# Side-chain recognition between a minibinder and sperm-specific class P protein 16

The target is sperm-specific class P protein 16 from Rhabditida.

Target sequence: MSLTADPPACTVPAAGGSSTHKLVNGGADKLIFKIKSSNNNEYRIVPVFGFVDPSGSKDVVITRTAGAPKEDKLVVHFAPAPADATDAQAAFAAVTPAGTVTIPMSATA

Starting minibinder sequence: ESLKEKLEKKIDLAEKLLKERGVKTEKFMKVMRKEVDEAEDDDDYQELMNELYSYADQYSKEIVEILDKIN

Here is the predicted structure of the unmutated complex.
């Protein structure tokens, strides 16, 4: 059971910008995920919850607004998806996370 | 107006707009409101705000635009 990010790191201008990352499920189990950000004031993430089908991927868009540059990160918490789950937020509340993938976020001057 | 109050207004509006568009949001909104009640500071409220926007964006960018117009 594995989840990876491609590209593995996010670099955007401190003044604002967007970066798209694929969460890649290399395994045979459908995965459920929740994304947490170390900086919710300058970064918006779409989607924050979701599923990734076996051998599939999901695009995650990171969008930054203007702010002072500092190093930040996203941590994607993932686990096998509960059977017949359709609402990722509701379903994730009852899931024990099985692993994480971290996406460092850098803002350039 | 506090960030909590702003978030609560946006939750109510998003729920209305999503329901008008046929989205079944009951489970999402129940969890969201519970987390608002359990939140301790503005960092928590901002995280929940971003979760609401992410959820709405998956269904309708128009809803996101409407939410951005209210303070």
């Amino acid at each position: 059971m594995s989840l990876t990010a491609d590209p593995p790191a996010c670099t955007v201008p401190a003044a604002g910008g967007s970066s798209t990352h694929k969460l890649v499920n290399g395994g045979a189990d459908k995965l459920i995920f929740k994304i947490k950000s170390s900086n919710n004031n300058e970064y918006r993430i779409v989607p924050v919850f979701g599923f990734v089908d076996p051998s599939g991927s999901k695009d995650v868009v990171i969008t930054r607004t203007a702010g002072a540059p500092k190093e930040d990160k996203l941590v994607v918490h993932f686990a096998p998806a509960p059977a017949d789950a359709t609402d990722a937020q509701a379903a994730f509340a009852a899931v024990t996370p099985a692993g994480t993938v971290t996406i460092p976020m850098s803002a350039t001057a | 107006e506090s960030l909590k109050e702003k978030l609560e207004k946006k939750i109510d509006l998003a729920e209305k707009l999503l329901k008008e568009r046929g989205v079944k949001t009951e489970k999402f909104m129940k969890v969201m409101r519970k987390e608002v009640d359990e939140a301790e500071d503005d960092d928590d409220y901002q995280e929940l705000m971003n979760e609401l926007y992410s959820y709405a964006d998956q269904y309708s960018k128009e809803i996101v635009e409407i939410l951005d117009k209210i303070n």

All structures and binding outcomes here are computed predictions, and experiments might show otherwise.

## Round 1: Asn50 to Gln

The starting design is the first template, the design against which a variant is judged. Binder Asn50, in helix 3, hydrogen-bonds to the backbone of target Asn40. With this template as the baseline, Asn50 to Gln raises predicted affinity, and the substitution is kept.

Gln50 hydrogen-bonds to target Asn40 and the backbone of Tyr43 and Ile45, and lies against Arg44 and Ile45. Binder Gln46 also trades its packing on target Asn40 for a hydrogen bond to Asn41. The extra methylene probably lets the amide reach backbone groups that asparagine cannot.

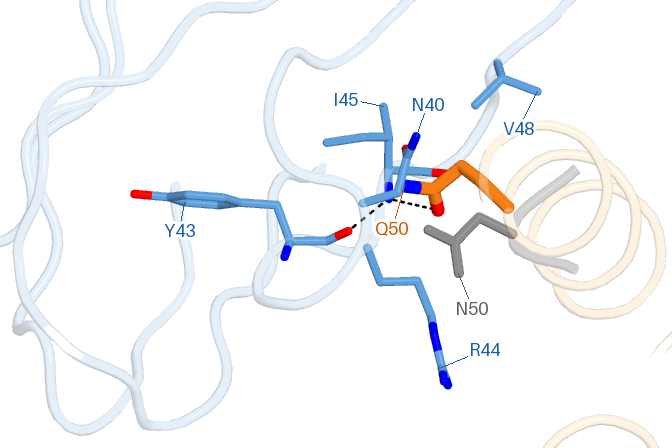
Asn50 to Gln, with the old side chain gray, the new one orange, and target Asn40, Tyr43, Arg44, Ile45 and Val48 blue. The close-ups each come from a single predicted structure, whose polar contacts are dashed; some don't hold up in repeat predictions, and the text doesn't count them.

## Round 2: Val31 to Ile

Binder Val31, in helix 2, rests against target Gln89 and Ala90. For Val31 to Ile, predicted binding is higher, and the variant becomes the template.

Isoleucine has the same partners. It retains valine's branched shape and adds a carbon, which likely fills the space against this target helix more completely.

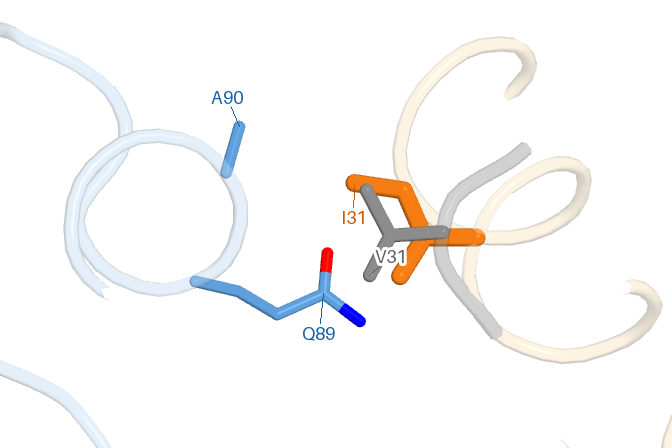
Val31 to Ile beside target Gln89 and Ala90.

## Round 3: Asp68 to Leu

Binder Asp68, in helix 4, forms a salt bridge with target Arg44. The Asp68 to Leu variant is expected to bind more weakly than the template and is set aside.

Leucine only grazes Arg44. Binder Val64 now packs against that arginine, but this apparently cannot repay the loss of the charge pair.

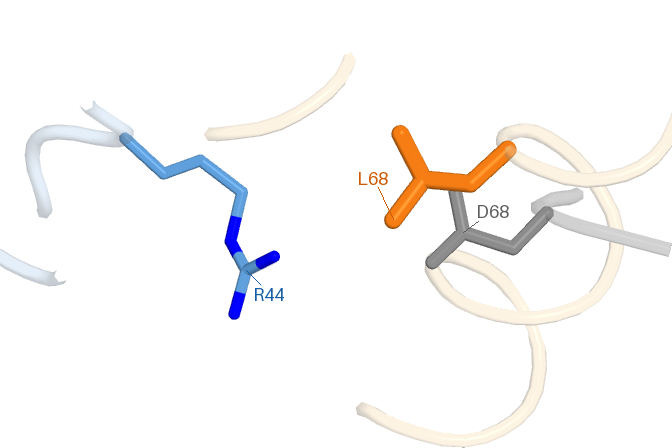
Asp68 to Leu beside target Arg44.

## Round 4: Phe28 to Arg

Binder Phe28, in helix 2, lies against target Gln89. Relative to the template, Phe28 to Arg sharply lowers predicted affinity, so phenylalanine stays.

Arginine still contacts Gln89 and even hydrogen-bonds to it, but binder Lys27 loses its packing on target Ala90, as does binder Ile31 on target Gln89. The new bond seems a poor exchange for the close fit around the aromatic ring.

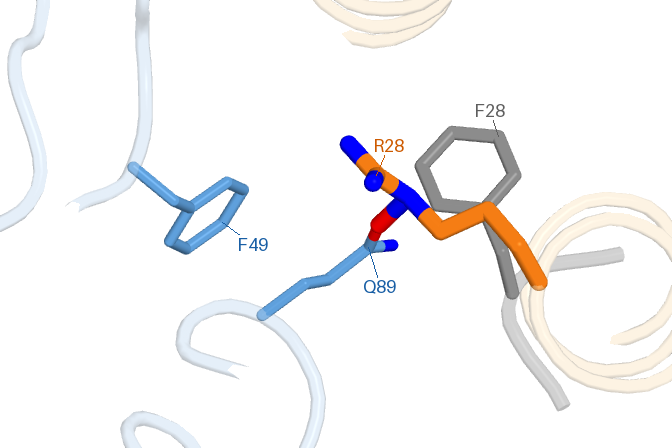
Phe28 to Arg with target Phe49 and Gln89.

## Round 5: Glu51 to Met

Binder Glu51, in helix 3, forms a salt bridge with target Lys34 and leans on Phe49. For Glu51 to Met, computed binding is much lower, and the template stands.

The variant cannot be placed reliably on the target, so its contacts are unknown. Methionine could offer packing but no charge, which suggests that the pairing with Lys34 matters.

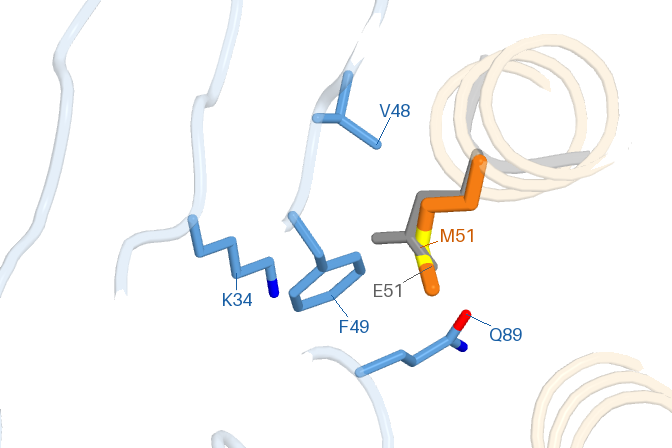
Glu51 to Met with target Lys34, Val48, Phe49 and Gln89.

## Round 6: Glu47 to Asp

Binder Glu47, in helix 3, pairs with target Lys34 in the template, although its partner in the starting design is Lys36. The Glu47 to Asp variant is predicted to bind about as well as the template and is not adopted.

Aspartate forms a salt bridge with target Lys36 and a hydrogen bond to Asn40. Elsewhere, binder Lys27 pairs with target Asp87, and binder Gln46 settles against target Asn40. With both lysines nearby, either acid can apparently find a partner.

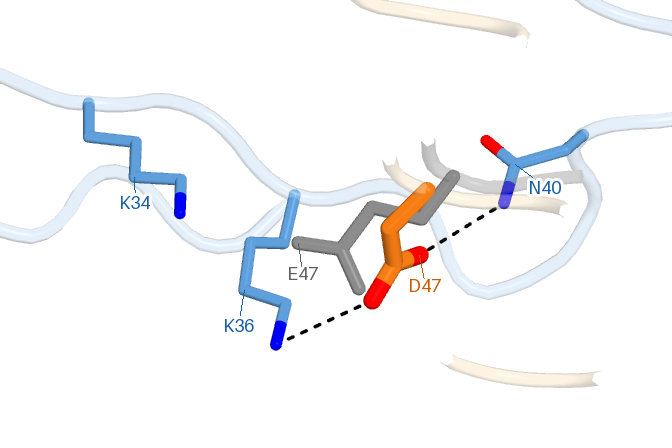
Glu47 to Asp with target Lys34, Lys36 and Asn40.

## Round 7: Glu47 to Tyr

Binder Glu47, still paired with target Lys34, now gives way to an aromatic residue. Against the template, Glu47 to Tyr greatly lowers modelled affinity and is discarded.

No dependable bound arrangement emerges. Loss of the negative charge near the target's lysines is a likely cause, and the bulk of the ring may add to it.

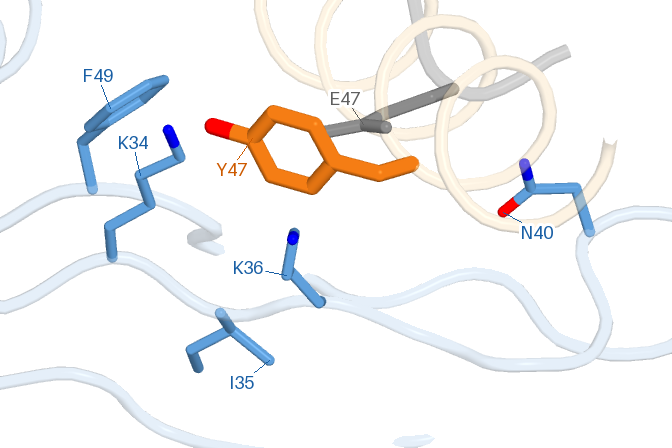
Glu47 to Tyr with target Lys34, Ile35, Lys36, Asn40 and Phe49.

## Round 8: Phe28 to Asp

Binder Phe28, which packs against target Gln89, is exchanged for a small acid. For Phe28 to Asp, predicted binding is far lower, and phenylalanine is retained.

Aspartate sits near the like charge of target Asp87, and binder Ile31 again loses its packing on target Gln89. Repulsion probably contributes, but since either charge fares badly here, the missing ring is the likelier common cause.

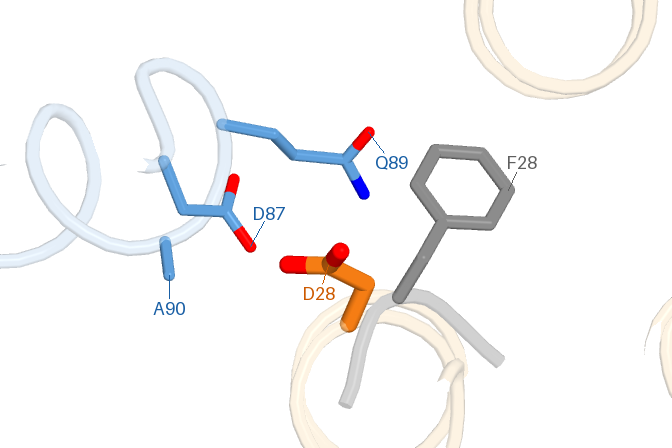
Phe28 to Asp with target Asp87, Gln89 and Ala90.

## Round 9: Tyr53 to Glu

Binder Tyr53, in helix 3, rests on target Arg44. The Tyr53 to Glu variant is expected to show weaker binding than the template and is dropped.

Glutamate makes a salt bridge with Arg44, and binder Val64 gains contact with the same residue. Because this arginine already pairs with binder Asp68 in the template, another acid may be worth less than a broad aromatic surface.

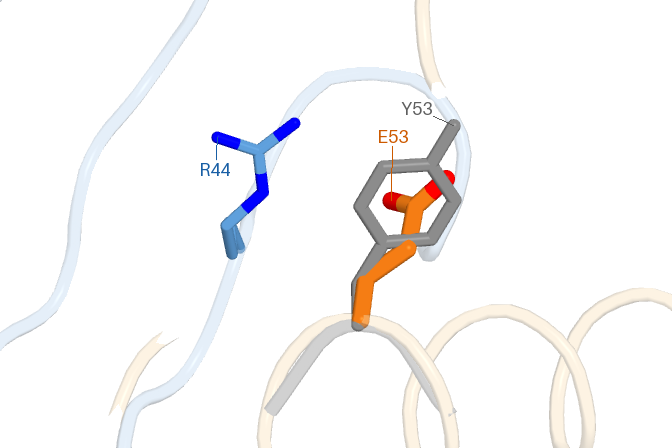
Tyr53 to Glu beside target Arg44.

## Round 10: Ser54 to Leu, Asp57 to Tyr and Val64 to Asp

In binder helix 3, Ser54 hydrogen-bonds to the backbone of target Ile45 and Val48 and nestles against Val48, while binder Asp57 touches target Val46. Binder Val64, in helix 4, skims target Arg44. Together, Ser54 to Leu, Asp57 to Tyr and Val64 to Asp put predicted affinity far below the template's, and none is kept.

The modelled complex is too uncertain to show contacts. Leucine is bulkier than serine and lacks its hydroxyl, making it a plausible cause, but the three effects cannot be separated.

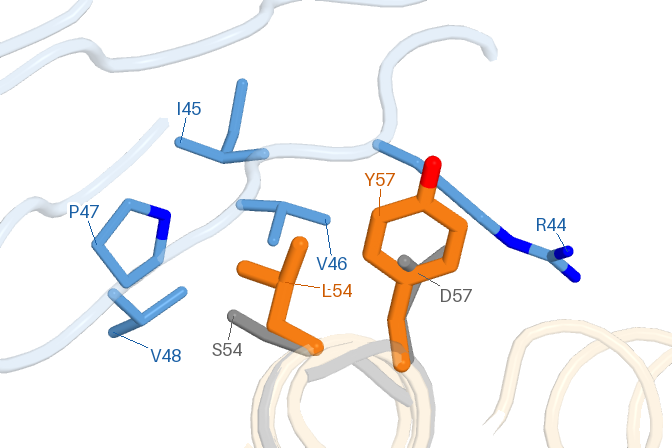
Ser54 to Leu and Asp57 to Tyr, overlaid on the template's pose, with target Arg44 through Val48.

## Round 11: Ile31 to Thr

Binder Ile31 contacts target Gln89 and Ala90. For Ile31 to Thr, computed binding is lower, so isoleucine remains.

Threonine keeps the contact with Gln89 but loses Ala90. Taken with round 2, this suggests that the site prefers a larger nonpolar side chain to either valine or the similarly small, more polar threonine.

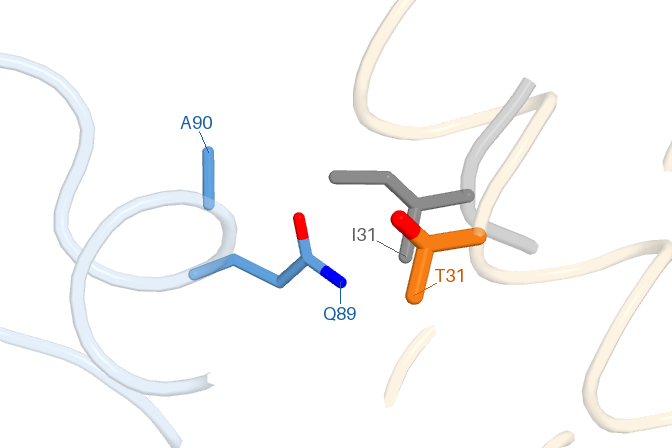
Ile31 to Thr beside target Gln89 and Ala90.

## Round 12: Gln50 to Glu

Binder Gln50 hydrogen-bonds to target Asn40 and the backbone of Tyr43 and Ile45. The Gln50 to Glu variant is predicted to bind far more weakly than the template and is rejected.

Its position on the target is uncertain. Glutamate has nearly the shape of glutamine, but its charged side chain cannot donate hydrogen bonds and is costly to remove from water. Both differences probably count against it beside the target backbone.

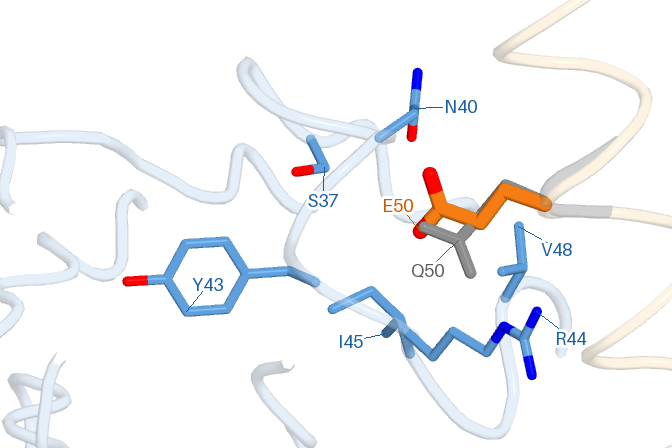
Gln50 to Glu, overlaid on the template's pose, with target Ser37, Asn40, Tyr43, Arg44, Ile45 and Val48.

## Round 13: Asp57 to Ala

Binder Asp57 lies against target Val46. With the template as the baseline, Asp57 to Ala raises predicted affinity and is carried forward.

Alanine makes only glancing contact with Val46, so added packing does not explain the gain. The benefit may come from removing a charge next to a nonpolar side chain, or from alanine's strong preference for helices.

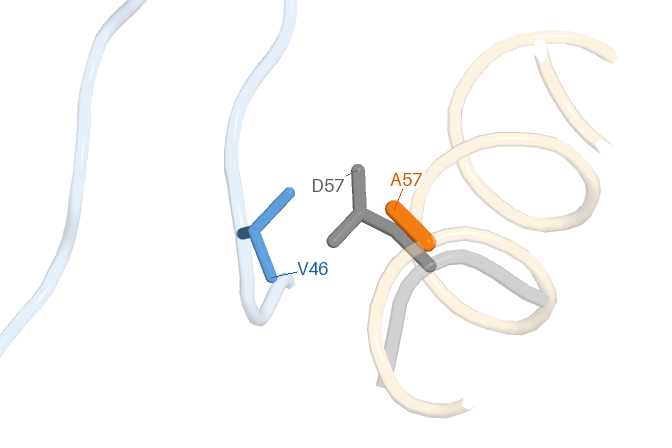
Asp57 to Ala beside target Val46.

## Round 14: Lys27 to Ile, Gln58 to Glu and Ile66 to Glu

Binder Lys27, in helix 2, rests on target Ala90. Binder Gln58, in helix 3, brushes target Val46 and Pro47, and binder Ile66, in helix 4, has no lasting target contact. For Lys27 to Ile, Gln58 to Glu and Ile66 to Glu combined, predicted binding is about steady, and the template is unchanged.

Ile27 only skims target Asp87, Gln89 and Ala90, while the other two positions remain peripheral. Each effect may be small, or they may cancel.

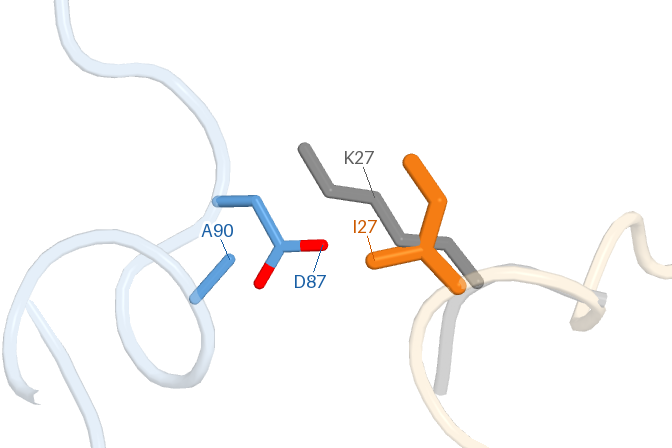
Lys27 to Ile with target Asp87 and Ala90.

## Round 15: Gln46 to Leu

Binder Gln46, in helix 3, has only faint contact with target Asn40 and Asn41 in this template. The Gln46 to Leu variant is expected to bind on par with the template and is not taken up.

Leucine meets the same loop just as lightly, suggesting that the glutamine amide contributes little here.

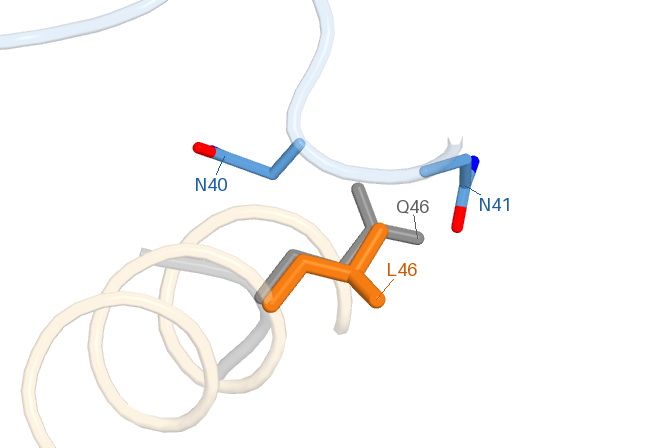
Gln46 to Leu beside target Asn40 and Asn41.

## Round 16: Val23 to Ile

Val23 sits in a binder loop, without persistent target contact. Val23 to Ile keeps modelled affinity near the template's baseline, and valine stays.

Isoleucine does not engage the target either. The same added carbon that helps at binder position 31 presumably has no target surface to meet here.

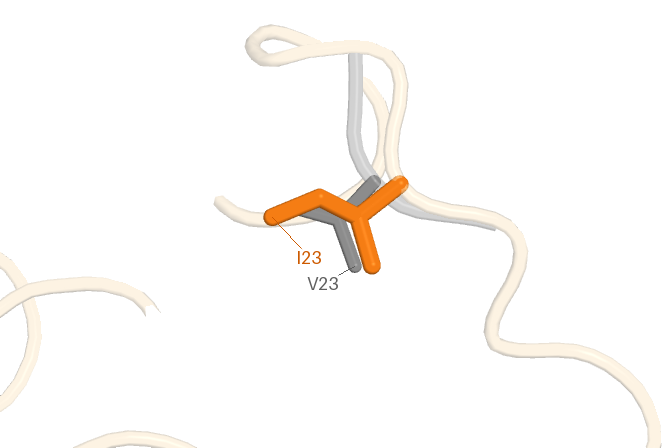
Val23 to Ile, with no target residue near enough to be drawn.

## Round 17: Ile11 to Leu, Gln46 to Leu and Gln58 to Glu

Binder Ile11, in helix 1, has no regular target contact. Binder Gln46 grazes target Asn40 and Asn41, and binder Gln58 grazes target Val46 and Pro47. For Ile11 to Leu, Gln46 to Leu and Gln58 to Glu together, predicted binding is higher, and all three enter the template.

Leu46 now packs against target Asn41, while contacts at the other two positions are unchanged. Yet Gln46 to Leu is neutral alone, Gln58 to Glu appears in a neutral combination, and Ile11 to Leu is never tried separately. The gain belongs to the set, and the contacts do not fully explain it.

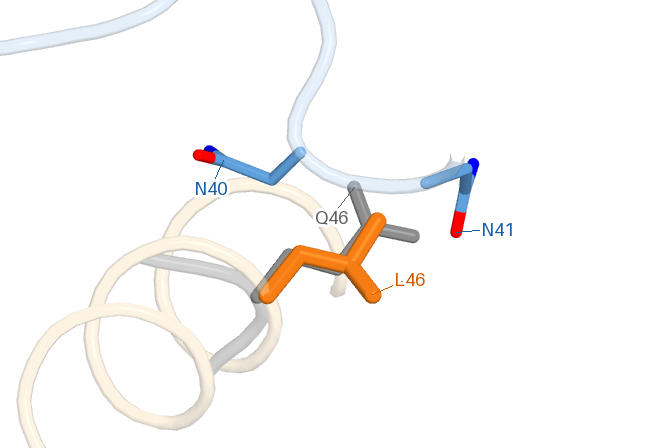
Gln46 to Leu in the combined variant, beside target Asn40 and Asn41.

## Round 18: Glu47 to Ser

Binder Glu47 retains its salt bridge with target Lys34. The Glu47 to Ser variant is predicted to show much weaker binding than the template and is set aside.

Serine scarcely reaches target Lys36 and Asn40, and new packing of binder Leu46 on target Asn40 does not compensate. Small serine and large tyrosine both fare badly while aspartate is tolerated, so negative charge appears to be the requirement.

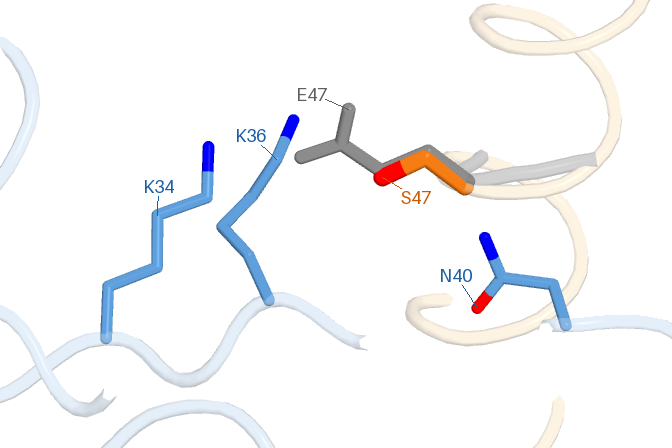
Glu47 to Ser with target Lys34, Lys36 and Asn40.

## Round 19: Glu35 to Lys

Binder Glu35, in helix 2, makes no consistent target contact. Compared with the template, Glu35 to Lys leaves computed affinity about level and is not kept.

The new lysine comes near the like charge of target Lys34. Flexibility and exposure to water may soften the repulsion.

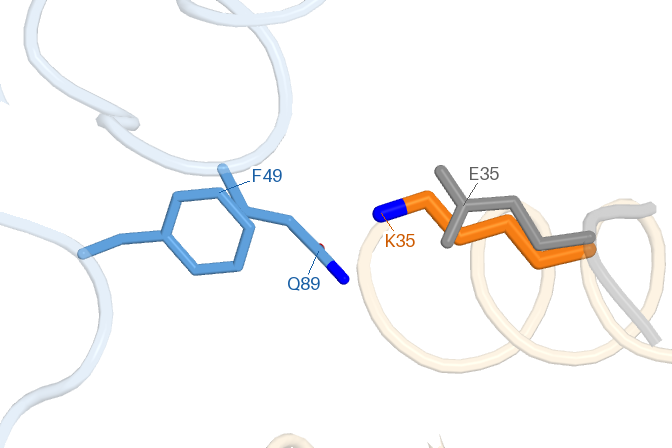
Glu35 to Lys with target Phe49 and Gln89.

## What the target wants from a binder

The best design is the template from round 17, predicted to bind far better than the start. It carries Ile11 to Leu, Val31 to Ile, Gln46 to Leu, Asn50 to Gln, Asp57 to Ala and Gln58 to Glu.

Final sequence: ESLKEKLEKKLDLAEKLLKERGVKTEKFMKIMRKEVDEAEDDDDYLELMQELYSYAAEYSKEIVEILDKIN

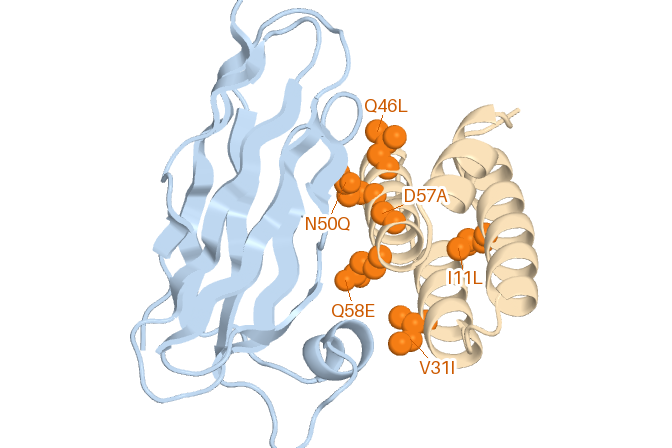
The whole final complex, with the target pale blue, the binder pale orange, and side chains that differ from the start as orange spheres.

The predictions favor a polar center on binder helix 3, with acids at positions 47 and 51 facing target Lys34 and a glutamine at binder position 50 reaching the backbone of target Tyr43 and Ile45. Binder Ser54 also bonds to the target backbone and seems worth preserving, though it is never varied alone. Target Arg44 is best served by an aromatic ring at binder position 53 and an acid at 68.

Around this center, the predictions favor nonpolar side chains: binder Phe28 against target Gln89, binder Ile31 against target Gln89 and Ala90, and alanine over aspartate at binder position 57, beside target Val46.

On the binder, they disfavor removing the acids at 47, 51 or 68, placing charge at 28 or an acid at 50, and making 31 smaller or more polar. They also caution against trading aromatic packing for a new hydrogen bond or salt bridge, an exchange that lowers predicted binding at both 28 and 53.